Nanobody mutations against a DUF3775 domain-containing protein from Rhodobacterales

Target sequence: MTEIASNKAEQVALMAREIERAEPELRAFIADMNEDEQAELVALVWTGRGVFEAEEFEQAVETARREKTTPTEDYLLATPNLAYDIEAGLEALGIDVTAAAEDVMGR

Starting nanobody sequence: QVQLVESGGGLVQAGGSLRLSCAASGSISSNVIMGWYRQAPGKQRELVAAINSRGNTKYADSVKGRFTLSRDNAKNTVYLQMNSLKPEDTAVYYCNVEFPKQYWGQGTQVTVSS

A model of the two together, with the target as the first chain:
Amino acid sequence: MTEIASNKAEQVALMAREIERAEPELRAFIADMNEDEQAELVALVWTGRGVFEAEEFEQAVETARREKTTPTEDYLLATPNLAYDIEAGLEALGIDVTAAAEDVMGR
Amino acid sequence: QVQLVESGGGLVQAGGSLRLSCAASGSISSNVIMGWYRQAPGKQRELVAAINSRGNTKYADSVKGRFTLSRDNAKNTVYLQMNSLKPEDTAVYYCNVEFPKQYWGQGTQVTVSS
């Protein structure tokens, strides 16, 4: 994951958890991303859902870029469980469940 | 522009089997992700199974080993074989084409009696 910053993807997840209130802001946030960031965001969602494996992430990015026919924000905002899929995708790519657990335990 | 037609639902006894089919009408030359979601009354719609255009599949933990998803890319059709059905599998099952654009079927009822 080289184009979209992980904290930017986390911001999408946070807004998606409050989607009934945050939809206009989330839509604008996604729409303002460049095409490479948007393709990585879509691939991140697919990886989190498990339809593409983490090892296939670059292929998922290329597929999202190649097969796009609608604005990315329209697609993603119609996605069930968007916040969960992003967080699971970050975890699968090494933004890591273990780091969250270590923070809780305090080191 | 694209219509999804589900079939194969119905009433079945626990331990039984059903096979759901979903055919996409219209021209979808590349359906990247197709699958099935389900929704029981008063609950959120949840993923049951999804398959990408390469045949890679994802199953909800609650159905692994019992359900098998397959697709026929030439016919734009997905099939869900449901074996060892349980009463908790009772729901409306929705076919989905998720990318390049989201399309949903109208749903087919699956009822599993004990």
């Amino acid at each position: 994951m080289t184009e979209i910053a992980s904290n930017k993807a986390e911001q999408v997840a946070l807004m998606a958890r409050e989607i009934e209130r945050a939809e206009p802001e989330l839509r604008a946030f996604i729409a303002d991303m460049n095409e490479d960031e948007q393709a990585e965001l879509v691939a991140l969602v697919w990886t989190g859902r498990g339809v593409f494996e983490a090892e296939e992430f670059e292929q998922a990015v290329e597929t999202a870029r190649r097969e796009k026919t609608t604005p990315t924000e329209d697609y993603l905002l119609a996605t069930p469980n968007l916040a969960y899929d992003i967080e699971a995708g970050l975890e699968a790519l090494g933004i890591d469940v273990t780091a969250a657990a270590e923070d809780v335990m305090g080191r | 522009q694209v219509q999804l037609v589900e079939s194969g639902g119905g009433l079945v006894q626990a331990g039984g089997s059903l096979r759901l089919s979903c055919a996409a009408s219209g021209s979808i030359s590349s359906n990247v992700i197709m699958g099935w979601y389900r929704q029981a009354p008063g609950k959120q719609r949840e993923l049951v199974a999804a398959i990408n255009s390469r045949g890679n599949t994802k199953y909800a933990d609650s159905v692994k080993g019992r359900f098998t998803l397959s697709r026929d890319n030439a016919k734009n059709t997905v099939y869900l074989q449901m074996n060892s059905l349980k009463p908790e599998d009772t729901a409306v099952y929705y076919c989905n084409v998720e990318f390049p654009k989201q399309y949903w079927g109208q749903g087919t009822q699956v009822t599993v009696s004990s």

The target site combines helical residues, including W46, R49, Q59, T63, E67, Y75 and A78, with loop residues at G50 to E53, E56, K68 to T70 and T79 to N81. Numbering is sequential along each chain, not by an antibody scheme, and every mutation is in the binder. All structures and binding changes here are computed, and none is confirmed by measurement.

Trial 1 changes Q to D at position 102 in CDR3, where the glutamine hydrogen bonds to the backbone of target A78. In the presence of this mutation, predicted binding appears diminished. No reliable pose emerges. Aspartate is shorter and charged, and may suit this spot less well than a neutral amide.

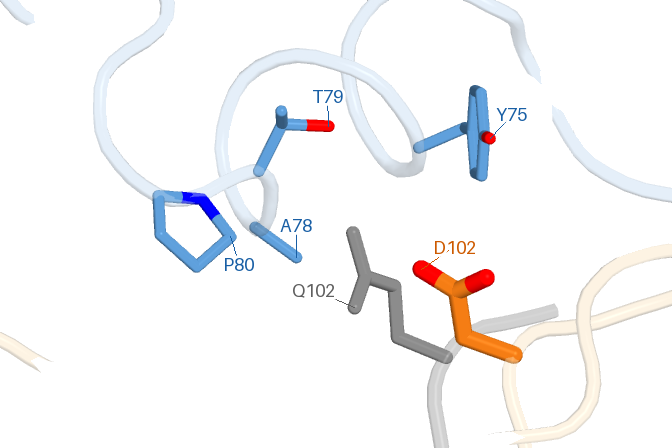
Q to D at position 102 near target Y75, A78, T79 and P80, with the old side chain gray, the new one orange and target residues blue. Each close-up shows one of several predicted models, with close polar atoms joined by dashes; a bond that most other predictions lack is treated as absent in the text.

Trial 2 changes V to P at position 32, A to V at 50, K to Y at 58 and E to F at 98. V32 rests against target W46, T63 and E67, A50 grazes target V51, and K58 lies on target G50. E98 forms a salt bridge with target R49 and packs against target Y75. The predicted outcome is a destabilized complex. The pose is uncertain, and no single mutation can be blamed.

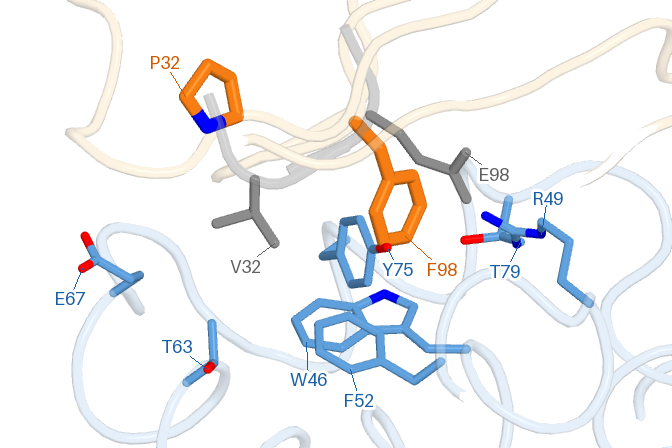
E to F at 98 and V to P at 32, overlaid on the earlier pose near target W46, R49, E67 and Y75.

Trial 3 changes E to A at position 98 alone, trimming the CDR3 side chain that meets target R49 and Y75. Following this mutation, the complex is predicted to be less stable. The binder cannot be placed with confidence, probably because alanine offers the arginine no opposite charge.

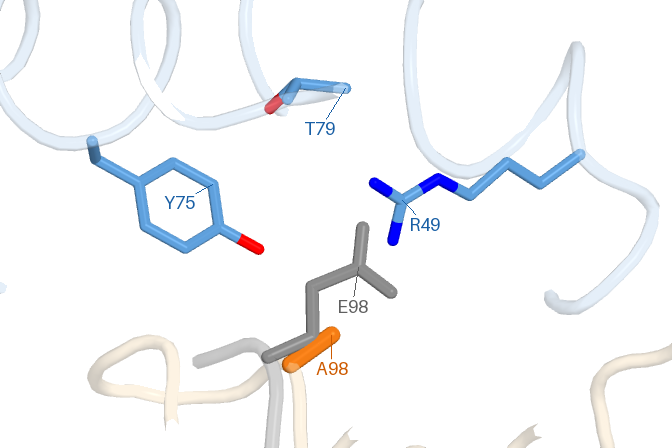
E to A at 98, with target R49, Y75 and T79.

Trial 4 changes S to E at position 30, A to L at 50, R to F at 54 and F to M at 99. S30 hydrogen bonds to target E67, and A50 brushes target V51. R54 pairs with target E56 and hydrogen bonds to target Q59, while F99 lies against target W46, A64, E67 and Y75. With these mutations, modelled binding appears diminished. There is no dependable pose. Placing an acid near target E67 and removing a salt bridge could both contribute, but neither is isolated.

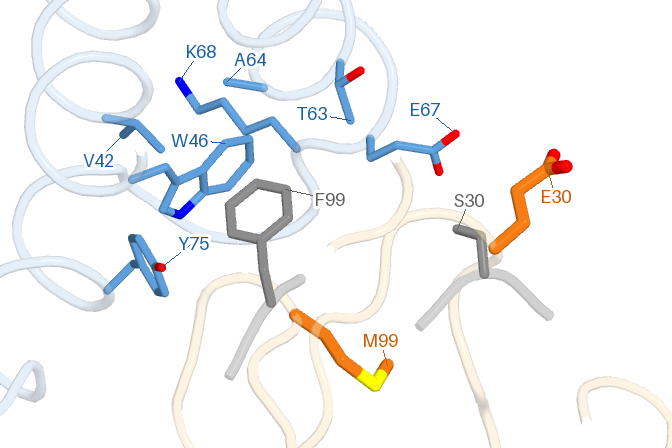
F to M at 99 and S to E at 30, overlaid on the earlier pose near target W46, E67 and Y75.

Trial 5 changes S to N at position 30, the CDR1 serine bonded to target E67. The computed outcome leaves the complex about as stable as before. N30 only packs against that glutamate, and binder Q102 loses its bond to target A78, so neither hydrogen bond seems essential. The mutation is not kept.

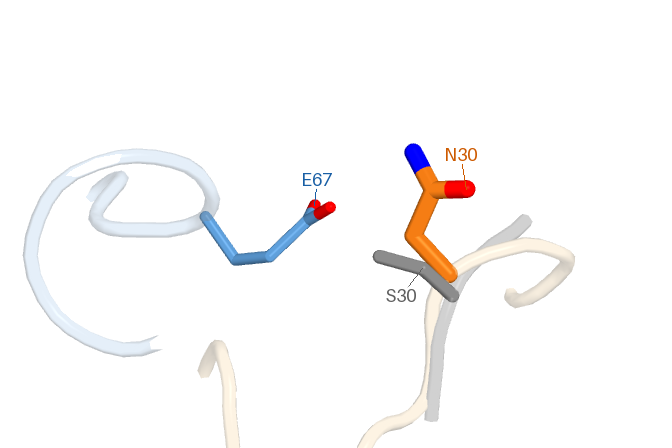
S to N at 30, with target E67.

Trial 6 changes R to K at position 54 in CDR2, where the arginine engages target E56 and Q59. Following this mutation, the predicted complex is about equally stable. K54 hydrogen bonds to and packs against target Q59 but drops the salt bridge, which therefore seems to add little. The arginine stays.

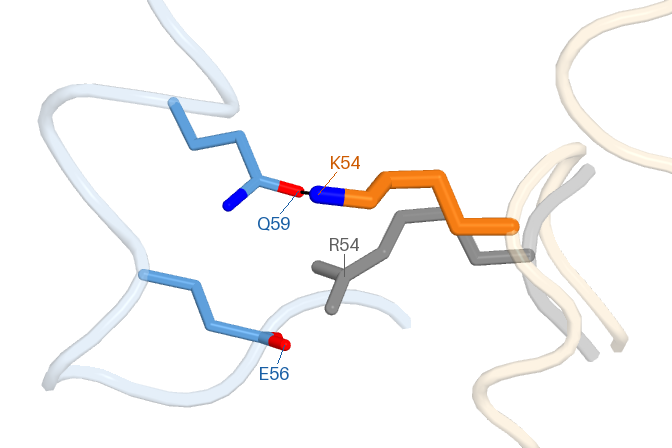
R to K at 54, with target E56 and Q59.

Trial 7 changes I to M at position 33, N to T at 52, E to N at 98 and P to G at 100. I33 sits on target W46 and V51, and N52 hydrogen bonds to the target V51 backbone while touching target V51 and F52. E98 pairs with target R49, and P100 rests on target T69. In their presence, predicted binding appears diminished. The pose is unresolved. Losing the charge at 98 might suffice, though the effects cannot be separated.

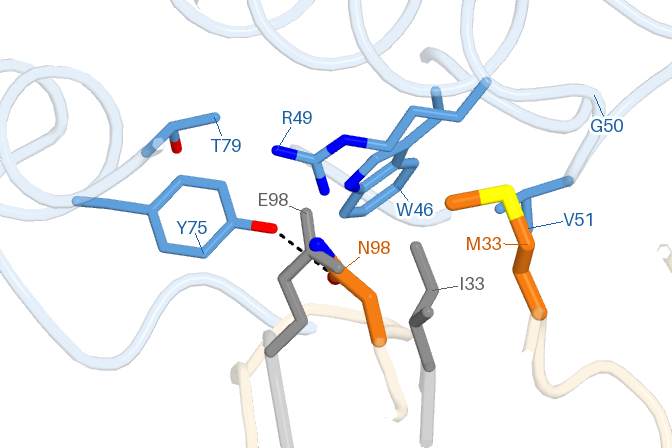
E to N at 98 and I to M at 33, with target W46, R49, V51 and Y75.

Trial 8 changes N to S at position 56, a CDR2 asparagine that hydrogen bonds to target E56. The modelled outcome is essentially unchanged stability. The shorter serine hardly reaches the glutamate, and the bonds from binder R54 to target Q59 and binder Q102 to target A78 also disappear. These polar contacts seem dispensable, but the mutation is not carried forward.

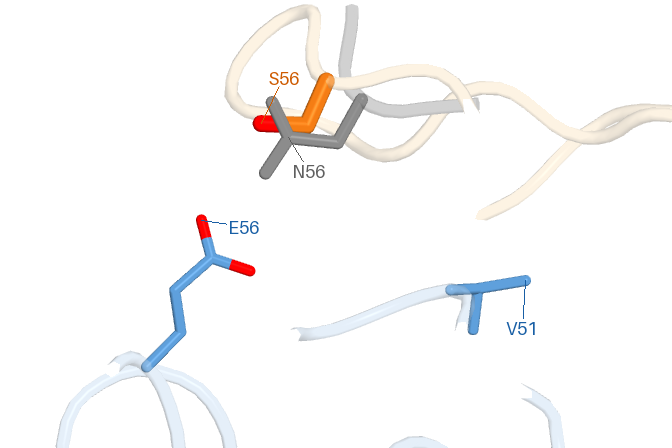
N to S at 56, with target V51 and E56.

Trial 9 changes S to G at position 30, N to L at 52, E to W at 98 and F to M at 99. The original residues contact, respectively, target E67, target V51 and F52, target R49 and Y75, and the target patch around W46. Following these mutations, the complex is expected to be less stable. No clear pose forms. Target R49 again loses its acidic partner, one possible cause among several.

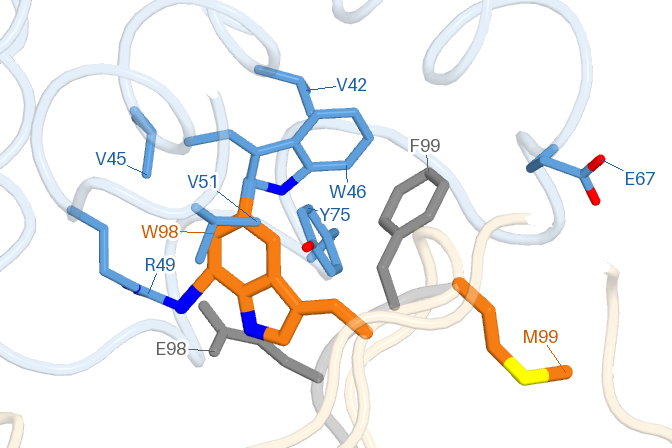
E to W at 98 and F to M at 99, with target W46, R49, E67 and Y75.

Trial 10 changes I to P at position 33 in CDR1, where the isoleucine packs against target W46 and V51. With proline present, predicted binding appears largely unaffected. The pose shifts, and P33 touches only target V51. Binder V32 leaves target W46, T63 and E67, while binder F99 picks up target T63, which may partly compensate. The isoleucine is retained.

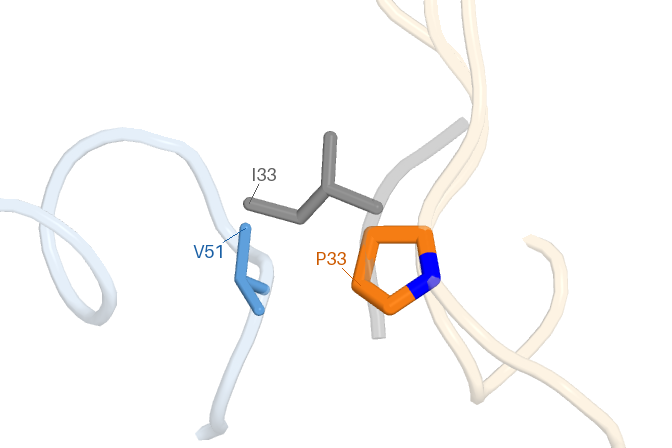
I to P at 33 beside target V51, with the old binder overlaid on the new pose.

Trial 11 changes F to N at position 99, replacing the CDR3 ring that lies against target W46, A64, E67 and Y75. The predicted outcome is destabilization of the complex. No trustworthy pose results. A polar amide is probably a poor match for this partly aromatic surface.

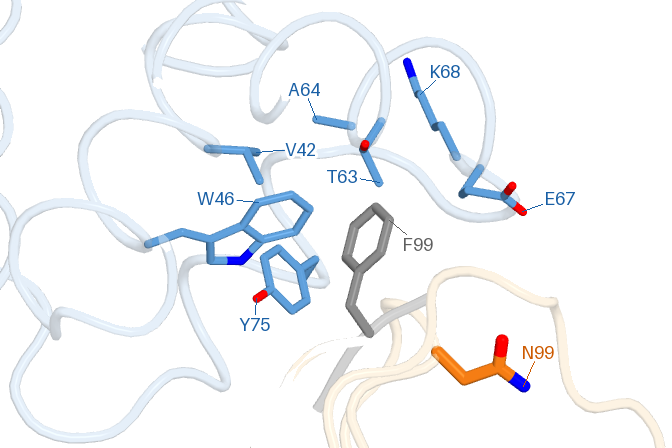
F to N at 99, overlaid on the earlier pose near target W46, A64, E67 and Y75.

Trial 12 changes E to R at position 98, reversing the charge that faces target R49 beside Y75. Following this mutation, the modelled complex is less stable. Its arrangement is uncertain. Two arginines would likely repel, and the earlier alanine result suggests that merely losing the acid is costly.

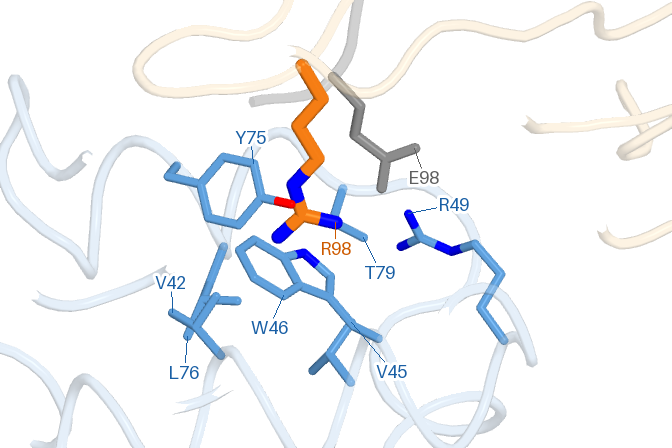
E to R at 98, overlaid on the earlier pose near target W46, R49 and Y75.

Trial 13 changes S to D at position 30, I to M at 51, F to V at 99 and P to N at 100. S30 bonds to target E67, I51 grazes target V51, F99 covers the target W46 patch, and P100 rests on target T69. In the presence of these mutations, predicted binding appears greatly enhanced, and this design becomes the running best.

D30 makes no lasting contact, and M51 still only grazes target V51. V99 packs against target W46 and E67, while N100 hydrogen bonds to target T69 and, through its backbone, to target T70. Binder S29 and N31 now hydrogen bond to target E67, and binder V32 loses its contacts. Replacing proline frees a backbone NH, and the smaller valine may let the loops settle differently, but no mutation can be credited alone.

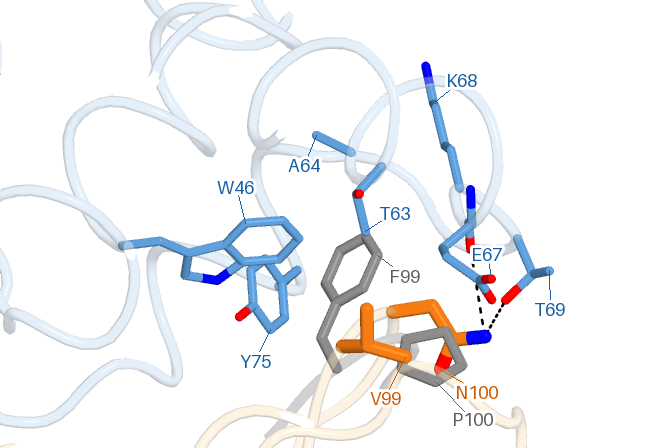
F to V at 99 and P to N at 100, with target W46, E67, T69 and Y75.

Trial 14 changes V to I at position 32 in CDR1, which has no steady target contact in the running best. The computed outcome is a strongly destabilized complex. No convincing pose remains. The contacts do not explain this, though the extra bulk might disturb the loop's shape.

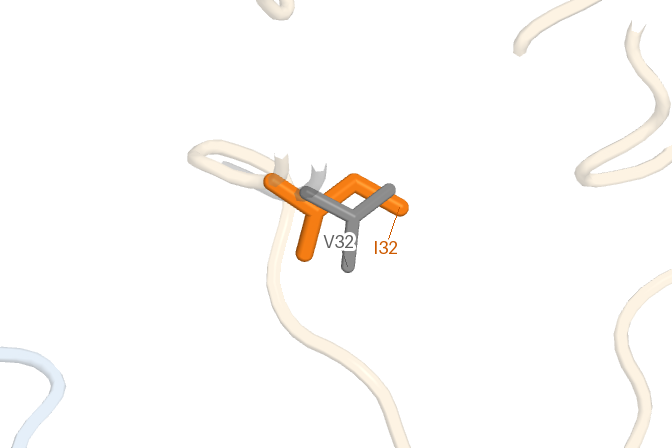
V to I at 32, with no target residue close enough to be drawn.

Trial 15 changes N to F at position 52 in CDR2, where the asparagine touches target V51 and hydrogen bonds to its backbone. Following this mutation, the complex is predicted to be less stable. The binder adopts a different pose, with the new ring against target W46, V51, F52, T63 and E67. The broader packing apparently does not make up for the lost hydrogen bond and original fit.

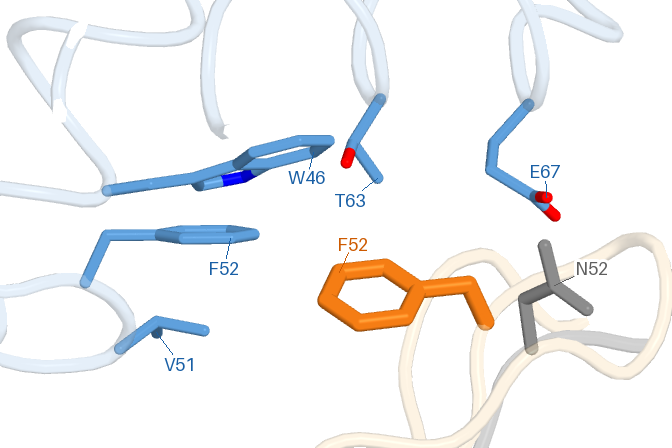
N to F at 52 near target W46, V51, F52, T63 and E67, with the old binder overlaid on the new pose.

Trial 16 changes S to L at position 29, a CDR1 serine now bonded to target E67. In the presence of leucine, modelled binding appears sharply diminished. The pose is indeterminate. Leucine cannot donate that hydrogen bond and probably crowds the carboxylate with nonpolar bulk.

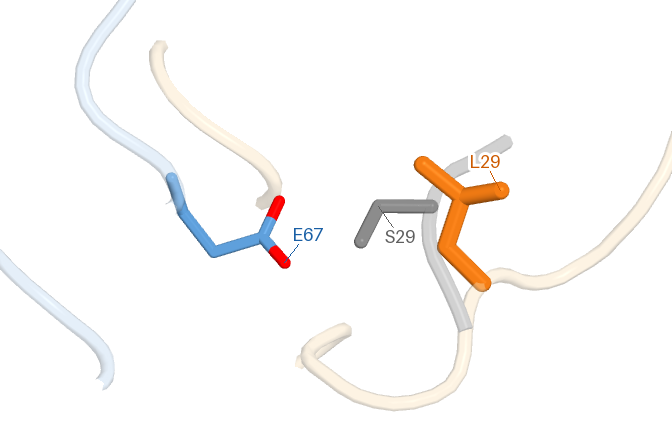
S to L at 29, overlaid on the earlier pose near target E67.

Trial 17 changes A to K at position 50 in CDR2, where the alanine just brushes target V51. The predicted outcome is a large loss of complex stability. No pose is well supported. Lysine may be too long for the space, and it brings positive charge near target R49.

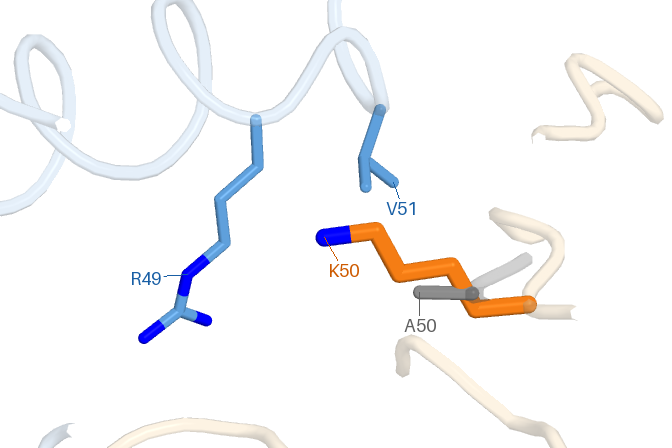
A to K at 50, with target R49 and V51.

Trial 18 changes K to A at position 58 in CDR2, where the lysine now packs against target R49 and G50. Following this mutation, the complex is predicted to be far more stable, and this design becomes the running best. A58 touches only target G50. Removing a long, positive side chain from beside the arginine plausibly relieves repulsion or crowding.

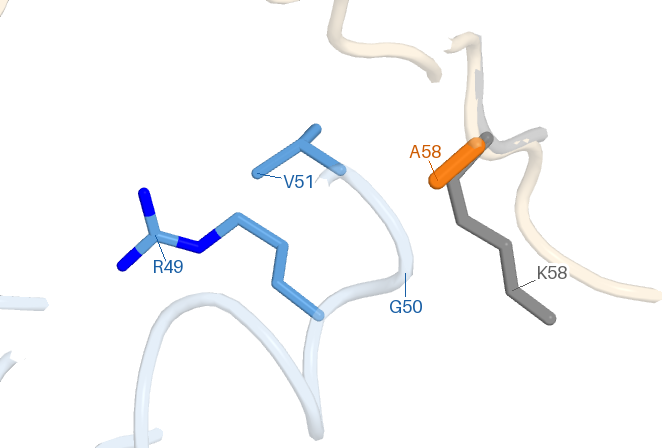
K to A at 58, with target R49, G50 and V51.

The best design overall carries D30, M51, A58, V99 and N100, from trials 13 and 18. It has a confidently modelled interface and is predicted to bind far better than the start.

Final sequence: QVQLVESGGGLVQAGGSLRLSCAASGSISDNVIMGWYRQAPGKQRELVAAMNSRGNTAYADSVKGRFTLSRDNAKNTVYLQMNSLKPEDTAVYYCNVEVNKQYWGQGTQVTVSS

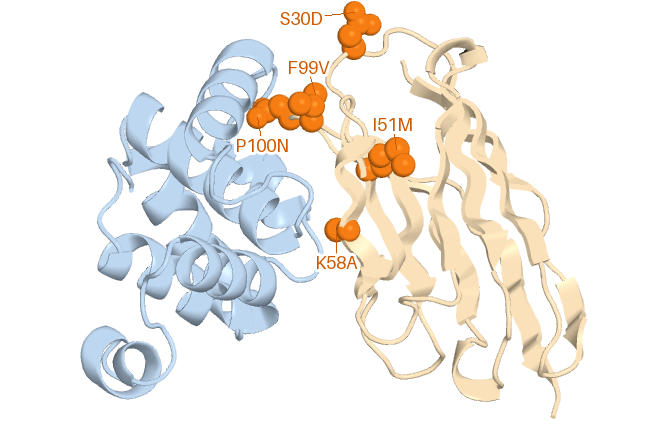
The final complex, with the target pale blue, the binder pale orange and side chains that differ from the start as orange spheres.

The predictions favor a binder that offers target R49 an acid, here E98, with small uncharged residues nearby at binder positions 50 and 58. They favor polar donors for target E67, supplied by S29 and N31, and an amide at binder position 52 for the target V51 backbone. Target W46 takes nonpolar packing from binder I33 and V99, with no need for a ring at 99. Binder N100 bonds through its backbone to target T70, and binder Q102 meets target Y75, A78 and T79. The binder framework also contacts target P80 and N81, although no trial tests this.

The predictions disfavor losing the acid at binder position 98, lysine at 50 or 58, bulky nonpolar residues at 29 or 52, asparagine at 99, aspartate at 102 and even slight enlargement of V32. Binder positions 30, 33, 54 and 56 look more forgiving, at least for the single mutations tried on the starting design.